# A nanobody against a DUF1330 protein

An arginine projects from a helix of the target, a DUF1330 domain-containing protein from Pseudomonadota, and meets a tyrosine, a tryptophan and an aspartate of the starting nanobody. All structures and outcomes here come from computation, not experiment.

Target: MSKLAYLVVDARSSDPERMTEYRRLAQIAVEKHGGRYLVRGAPYETLEGTWQPQRLVVLEFPSMDAARGFYDSPEYLAAREARAGVSDFDMVLAEAY

Starting nanobody: QVQLVESGGGLVQAGGSLRLSCAVSGRTFGIDSLGWFRQAPGKEREFVAGIHWKDGRTYVADSAKGRFTISRDNAKNSVYLQMDSLKPEDTALYYCAAAYGDLSPTGQSAGWVDYWGQGTQVTVSS

Co-folded model of the target and the binder:
């Protein structure tokens, strides 16, 4: 079995109200590529340091290859285009321990 | 298209109670959360309470904790806000909200709302 993969996102937007189409398309892409949302804008608490995500998202994928396939997919490309010009994401992909 | 229709607002004396309802219809695929925001004159919309549709997790703003309870009825596609021990500062236009992902008080949560209702007025007299 491949190790799980996690995508950790600070989903910053200069105009969050214009992000509805991104959020709709992103969910379609995530589900199509075997991902699931573990955190999607839930409350969080900074326990140390200064990191204050605007909107924290954590995704789980069945493998690094699946997560990469999601990111490079036509479905997610459409979502990225929907947030173009109004988003400034920090996004890292990590393999499970 | 998601449509949200609020009801149950009105005039109430301080210390009283109201129950708001929000009926949800239309294409709800992918909507994770429903909730309530409120807007007093001259102020920005602020989060009041949210509920995750499938698992029932709830979040309530600090100003409403212990007084307001959010609940759902999946069979009726409805969300309710029970408001007890009302204060004059609770006076506002109350909006039903729907979102992809959680609704919570973190960050700019009003900006992360995907669909809004028309609003229902709550007025609390002293």
């Amino acid at each position: 079995m491949s190790k799980l993969a996690y995508l950790v996102v600070d989903a910053r937007s200069s105009d969050p109200e214009r992000m509805t189409e991104y959020r709709r398309l992103a969910q379609i892409a995530v589900e199509k590529h075997g991902g699931r949302y573990l955190v999607r804008g839930a409350p969080y608490e900074t326990l140390e340091g200064t990191w204050q995500p605007q909107r924290l998202v954590v995704l789980e994928f069945p493998s690094m290859d699946a997560a990469r396939g999601f990111y490079d997919s036509p479905e997610y490309l459409a979502a990225r285009e929907a947030r173009a010009g109004v988003s400034d994401f920090d996004m890292v992909l990590a393999e499970a321990y | 298209q998601v449509q949200l229709v609020e009801s149950g607002g009105g005039l109430v004396q301080a210390g009283g109670s109201l129950r708001l309802s929000c009926a949800v219809s239309g294409r709800t695929f992918g909507i994770d959360s429903l909730g309530w925001f409120r807007q007093a004159p001259g102020k920005e919309r602020e989060f009041v309470a949210g509920i995750h549709w499938k698992d029932g997790r709830t979040y309530v703003a600090d100003s409403a904790k212990g007084r307001f309870t959010i609940s759902r009825d999946n069979a009726k596609n409805s969300v309710y806000l029970q408001m007890d021990s009302l204060k004059p500062e609770d006076t506002a236009l109350y909006y039903c909200a729907a979102a992809y992902g959680d609704l919570s008080p973190t960050g700019q949560s009003a900006g992360w709302v995907d669909y809004w209702g028309q609003g229902t007025q709550v007025t609390v007299s002293s």

Numbering runs sequentially along each chain, without an antibody scheme. The arginine is target Arg23, and its partners are Tyr100, Trp112 and Asp114 in the binder's CDR3 loop. Binder Asp102 hydrogen-bonds, backbone to backbone, with Arg40 on a target strand. Each variant is compared with the baseline, the best design so far.

## The target loop and helix

The variant p.Tyr59Ile + p.Gly107His ranks about level with the baseline, which stays. In the binder's CDR2, isoleucine lies against target Pro43 as tyrosine did, so this contact seems not to need a ring. In CDR3, Gly107 grazed target Gln54, while histidine finds no lasting partner.

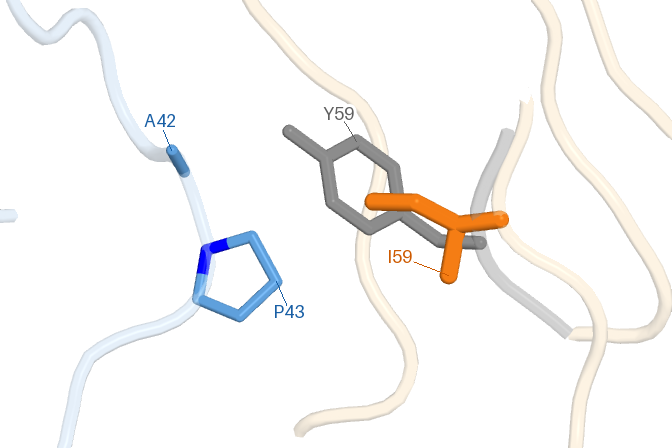
Close-up of p.Tyr59Ile near target Ala42 and Pro43, with the old side chain gray, the new one orange and target residues blue. The close-ups each come from a single predicted structure, whose polar contacts are dashed; only those that persist from model to model count as bonds in the text.

With p.Tyr100Gln, the ranking is essentially unchanged, and tyrosine stays. The binder's ring rested on target Arg23 and Arg24. Glutamine keeps the Arg23 contact and the backbone hydrogen bond to target Arg55, and adds hydrogen bonds to the backbone of Thr20 and Arg24. Losses elsewhere, including binder Gly111's bond to target Glu17, may offset the gains.

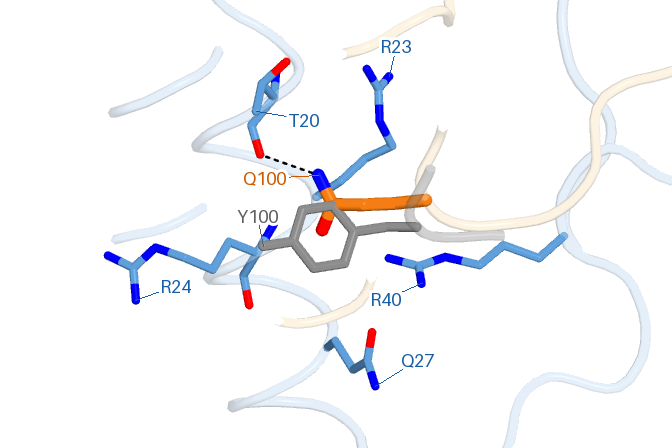
Close-up of p.Tyr100Gln with target Thr20, Arg23, Arg24, Gln27 and Arg40.

## CDR1 and the neighboring loops

The substitution p.Phe29Leu is computed to be favorable and enters the baseline. Phenylalanine in CDR1 only brushed target Glu31, and leucine makes no persistent contact in this model, so the contacts do not explain the gain.

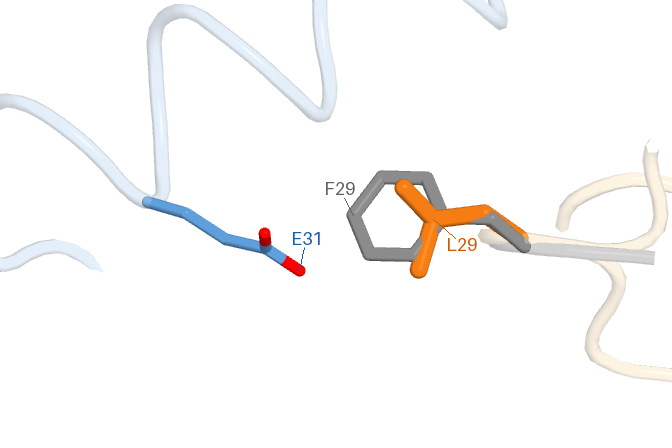
Close-up of p.Phe29Leu with target Glu31.

The pair p.His52Asn + p.Ser104Asn ranks higher, and both are carried forward. Binder position 52, in CDR2, has no stable target contact either way. In CDR3, Ser104 skimmed target Gly41 and Pro43, and asparagine skims Gly41 alone. An amide could suit the exposed backbone there, but neither substitution can be credited separately.

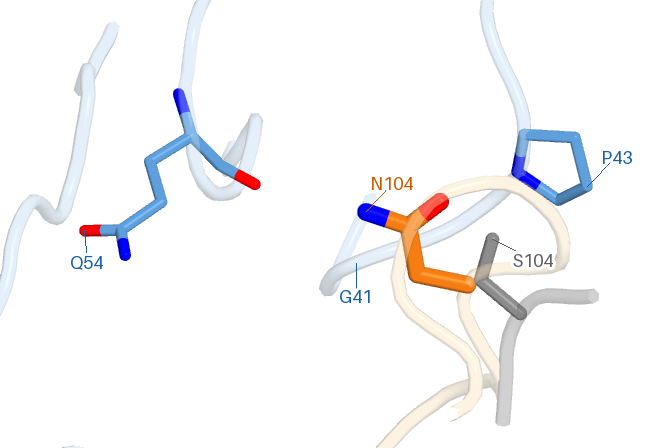
Close-up of p.Ser104Asn with target Gly41, Pro43 and Gln54.

## Along CDR3

The variant p.Gln108Asn + p.Ala110Val ranks worse and is dropped. Binder residue 108 stays clear of the target, while valine, unlike alanine, grazes target Glu17. Binder Leu29, which rests on target Gln27 and Glu31 in models of the current baseline, loses that hold. Binder Tyr100 leaves target Arg40, and binder Arg27 nears the like-charged target Arg24.

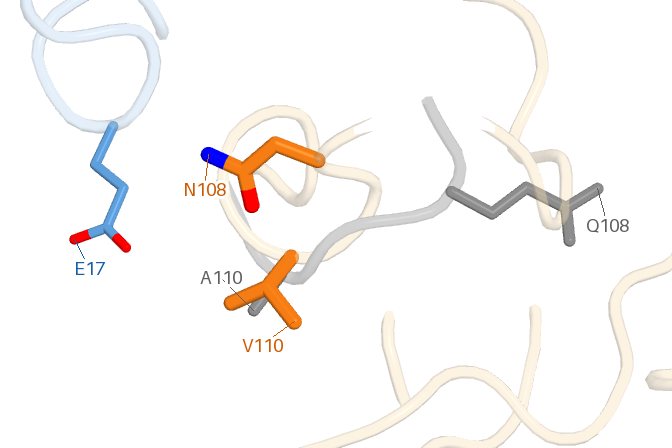
Close-up of p.Gln108Asn + p.Ala110Val near target Glu17, with the old binder laid onto the new pose.

Alone, p.Gln108Asn is computed to be neutral and is not adopted. Neither amide engages the target steadily, although binder Asp102 gains a backbone hydrogen bond to target Arg55. This points to valine as the likely problem in the preceding pair.

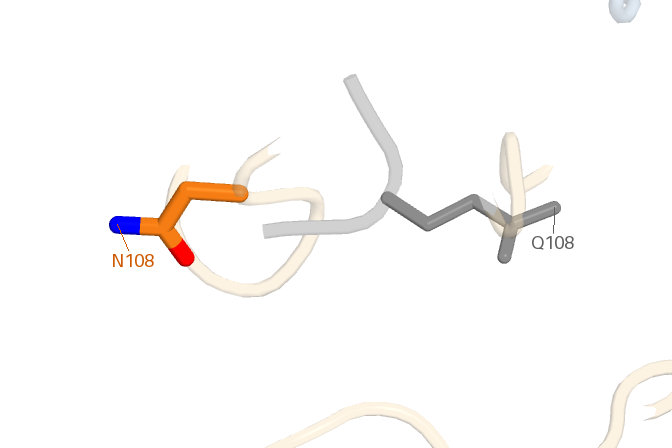
Close-up of p.Gln108Asn, with the old binder laid onto the new pose and no target residue near enough to draw.

The combination p.Gly101Pro + p.Asp114Tyr ranks far lower and is discarded. In the baseline, binder Gly101 lightly touches target Arg40 and Arg55, while binder Asp114 hydrogen-bonds to target Thr20 and forms a salt bridge with Arg23. Proline restricts the backbone and tyrosine removes the charge, but the variant has no reliable pose from which to read contacts.

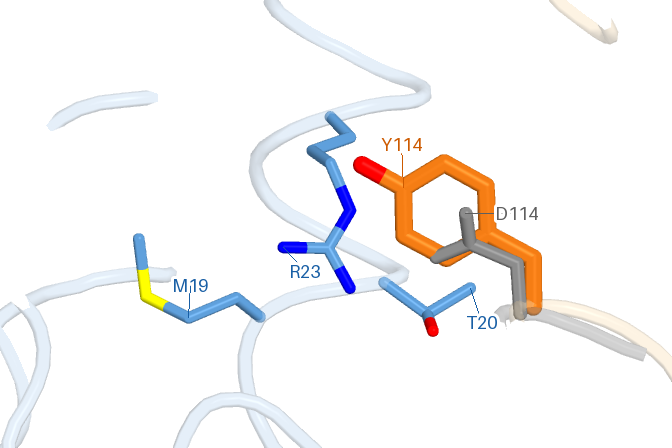
Close-up of p.Asp114Tyr with target Met19, Thr20 and Arg23, the variant laid onto the earlier design's pose.

The variant p.Gly101Asn + p.Asp114Gln is predicted to destabilize the complex greatly and is rejected. Again no trustworthy pose emerges. Glutamine can hydrogen-bond but cannot form a salt bridge with target Arg23. Both pairs also remove the binder's glycine, so lost charge and lost backbone freedom cannot be told apart.

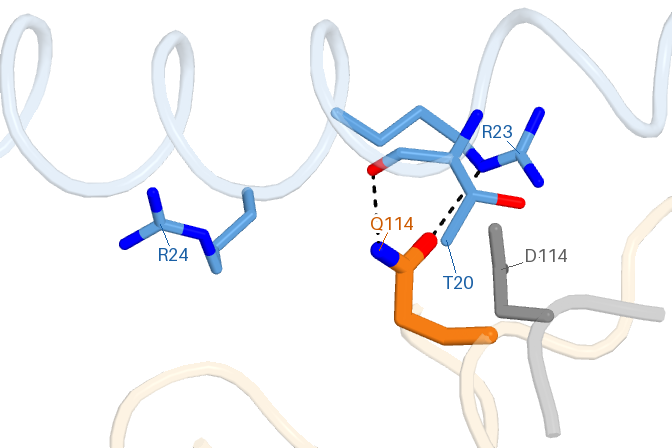
Close-up of p.Asp114Gln with target Thr20, Arg23 and Arg24.

## CDR1 against the helix

The substitution p.Leu29Ile ranks far worse, so leucine stays. The binder's contacts with target Gln27 and Glu31 disappear, and binder Arg27 approaches target Arg24. A salt bridge from binder Asp32 to target Arg40 does not compensate. Isoleucine is as large as leucine but branches nearer the backbone, suggesting that shape matters here.

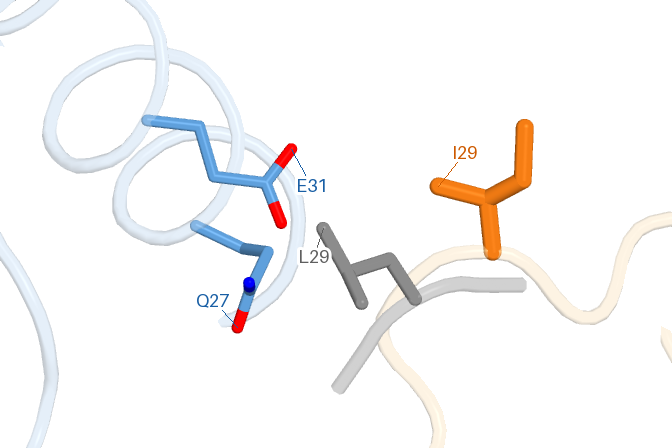
Close-up of p.Leu29Ile with target Gln27 and Glu31.

Together, p.Leu29Ala + p.Ala110Val are computed to be unfavorable and are not kept. Alanine, probably too short, loses target Gln27 and Glu31, while valine brushes target Glu17. The same shifts of binder Arg27 and Asp32 appear, and binder Tyr100 parts from target Arg40. Either substitution could contribute.

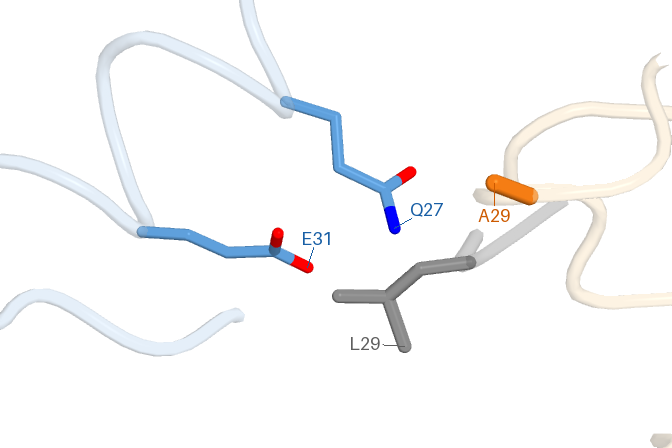
Close-up of p.Leu29Ala with target Gln27 and Glu31.

## CDR2 and the CDR3 stretch near target Glu17

The variant p.Tyr59Leu + p.Gln108Asn ranks better and becomes the baseline. Leucine gives up tyrosine's contact with target Pro43, and binder residue 108 still has no steady partner. Since p.Gln108Asn alone was neutral, leucine or the combination is the likely cause, though the contacts do not show why.

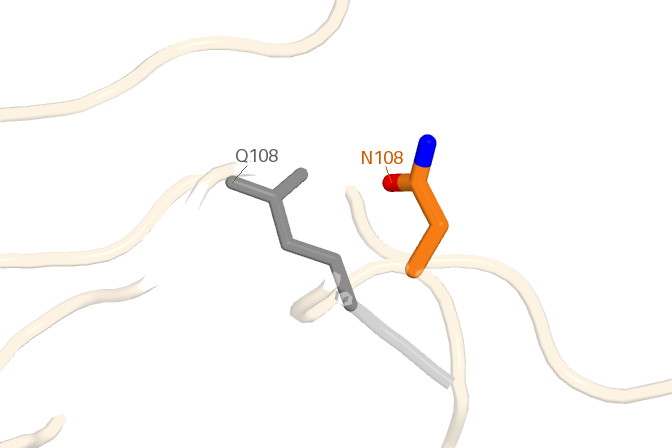
Close-up of p.Gln108Asn, with no target residue near enough to draw.

For p.Ala110Val + p.Gly111Leu, the computed effect is strongly unfavorable, and the baseline holds. Binder Gly111's backbone hydrogen bond to target Glu17 gives way to a faint leucine contact with target Pro16. Valine finds no partner, and binder Pro105 leaves target Pro43. Glycine may permit a backbone geometry that bulkier residues disturb.

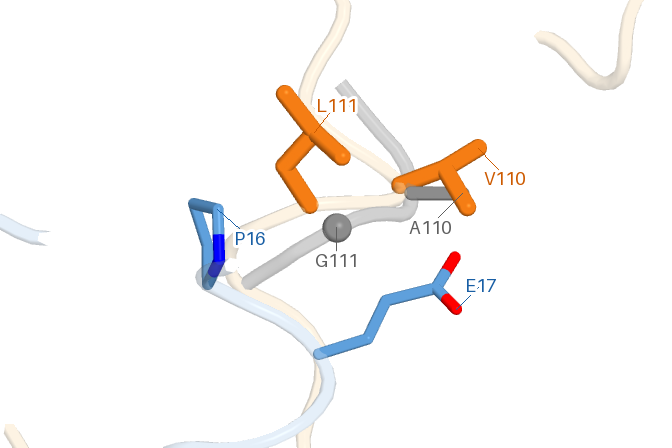
Close-up of p.Ala110Val + p.Gly111Leu with target Pro16 and Glu17.

The pair p.Gly107Ser + p.Ala110Val ranks lower and is set aside. Neither binder position holds the target before or after. Yet binder Gly111 loses its bond to target Glu17, and binder Leu29 slips off target Glu31, suggesting an indirect effect on loop shape.

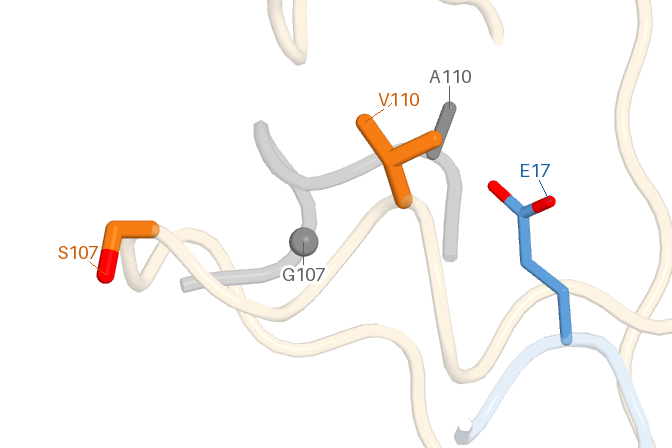
Close-up of p.Gly107Ser + p.Ala110Val with target Glu17.

By itself, p.Ala110Val ranks far worse, so alanine remains. Valine gains only a glancing contact with target Glu17, while binder Leu29 loses target Gln27. This isolates valine as unfavorable, perhaps because its branched side chain distorts CDR3 and shifts how the nanobody sits.

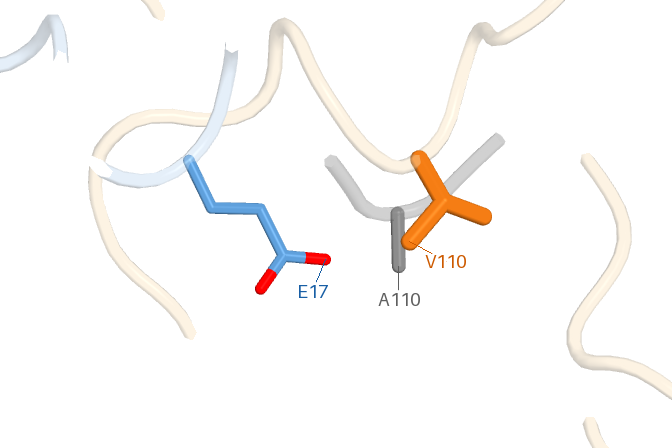
Close-up of p.Ala110Val with target Glu17.

The variant p.Asp55Ser + p.Ala110Val is predicted to destabilize the complex and is dropped. Binder position 55, in CDR2, has no steady contact with either residue, and valine again grazes target Glu17. Binder Leu29 leaves target Glu31, binder Pro105 leaves target Pro43, and binder Asn104 loses the hydrogen bond it makes to target Gly41's backbone in the baseline.

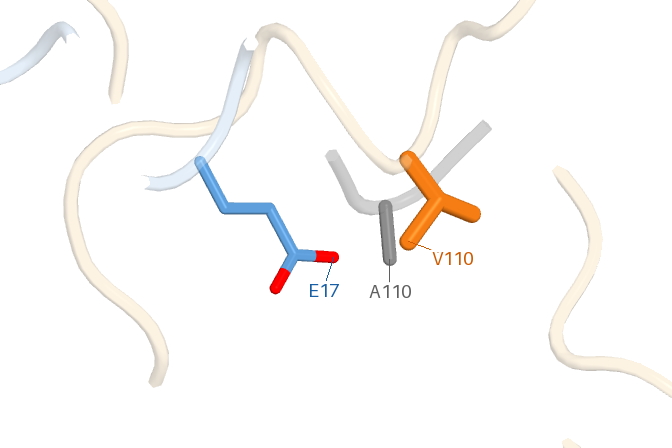
Close-up of p.Ala110Val, from the pair with p.Asp55Ser, beside target Glu17.

With p.Leu59Tyr + p.Gly111Leu, the design ranks lower, and neither is retained. Tyrosine regains target Pro43 as binder Pro105 loses it. Leucine settles against target Pro16, but the backbone bond to Glu17 is gone. The added nonpolar contacts apparently do not repay these losses.

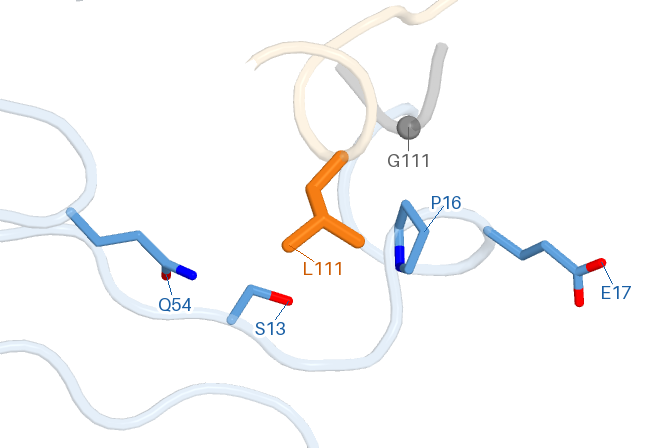
Close-up of p.Gly111Leu with target Ser13, Pro16, Glu17 and Gln54.

## CDR2 and the base of CDR3

On its own, p.Asp55Ser is computed to be unfavorable, and aspartate stays. Neither residue engages the target, yet binder Asn104 again loses its bond to target Gly41. The aspartate may help organize the binder's loops, or complement this arginine-rich surface from a distance.

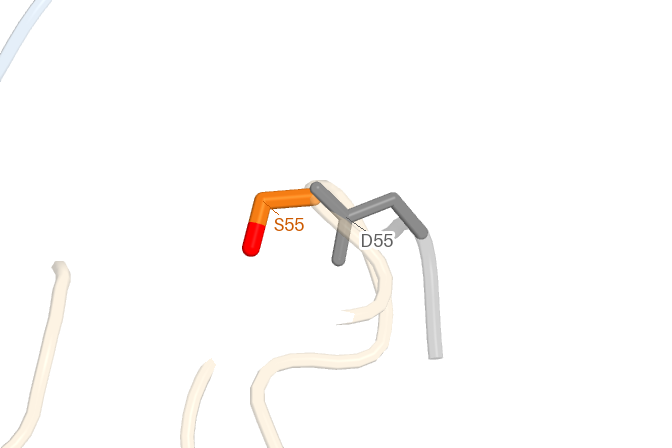
Close-up of p.Asp55Ser, with the old binder laid onto the new pose and no target residue near enough to draw.

The combination p.Leu59Tyr + p.Ala99Leu ranks far lower and is rejected. Neither binder position makes a lasting target contact, before or after. However, binder Leu29 loses target Gln27 and Glu31, and binder Tyr100 loses target Arg40. Extra bulk at the base of CDR3 might displace the loops, but p.Ala99Leu is not tested alone.

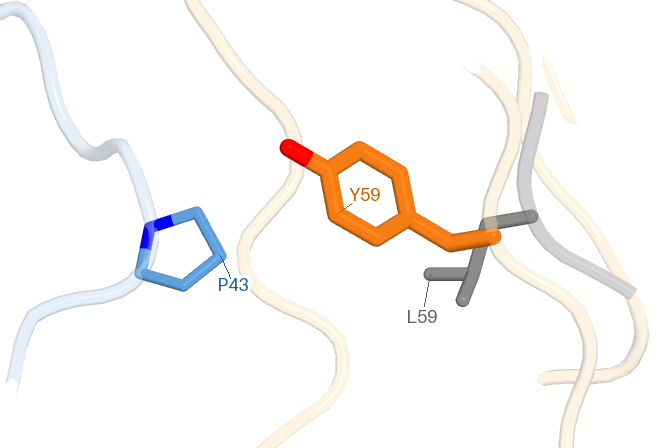
Close-up of p.Leu59Tyr with target Pro43.

## What the target wants

The best design carries p.Phe29Leu + p.His52Asn + p.Tyr59Leu + p.Ser104Asn + p.Gln108Asn. It ranks far better than the start, and its interface is predicted with confidence.

Final nanobody: QVQLVESGGGLVQAGGSLRLSCAVSGRTLGIDSLGWFRQAPGKEREFVAGINWKDGRTLVADSAKGRFTISRDNAKNSVYLQMDSLKPEDTALYYCAAAYGDLNPTGNSAGWVDYWGQGTQVTVSS

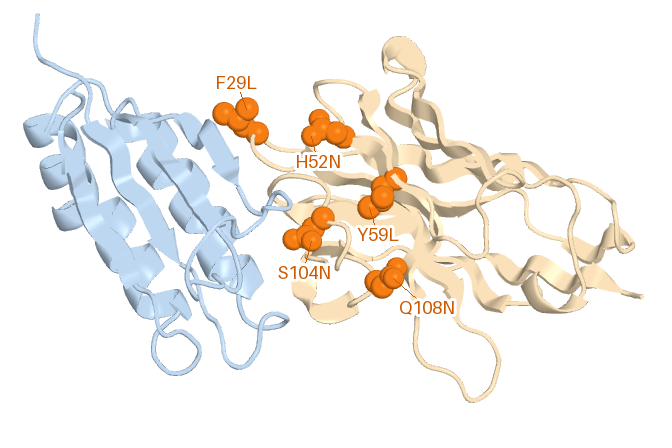
The final complex, with the target pale blue, the binder pale orange and side chains that differ from the start as orange spheres.

The predictions favor an interface carried mostly by CDR3. Against the target helix, binder Tyr100 covers Arg23 and Arg24 and also reaches Arg40, although glutamine serves about as well. Acidic binder Asp114 pairs with target Arg23 and hydrogen-bonds to Thr20, which binder Tyr115 also touches. From CDR1, leucine at 29 suits target Gln27 and Glu31 better than phenylalanine or isoleucine.

Along the target strand and loops, the models favor backbone hydrogen bonds: binder Tyr100 to Arg55, Asp102 to Arg40, and Gly111 to Glu17. Binder Asn104 bonds to target Gly41's backbone. Nonpolar surface comes from binder Pro105 on target Pro43 and binder Trp112 on target Pro16, Gln54 and Arg55, though neither is varied.

Away from direct contact, the predictions favor keeping binder Asp55 and Ala110, and Leu59 together with Asn108. They argue against valine at 110, isoleucine at 29, and replacing Gly101 and Asp114 together. Bulk at 99 or 111 also looks risky, on the weaker evidence of paired substitutions.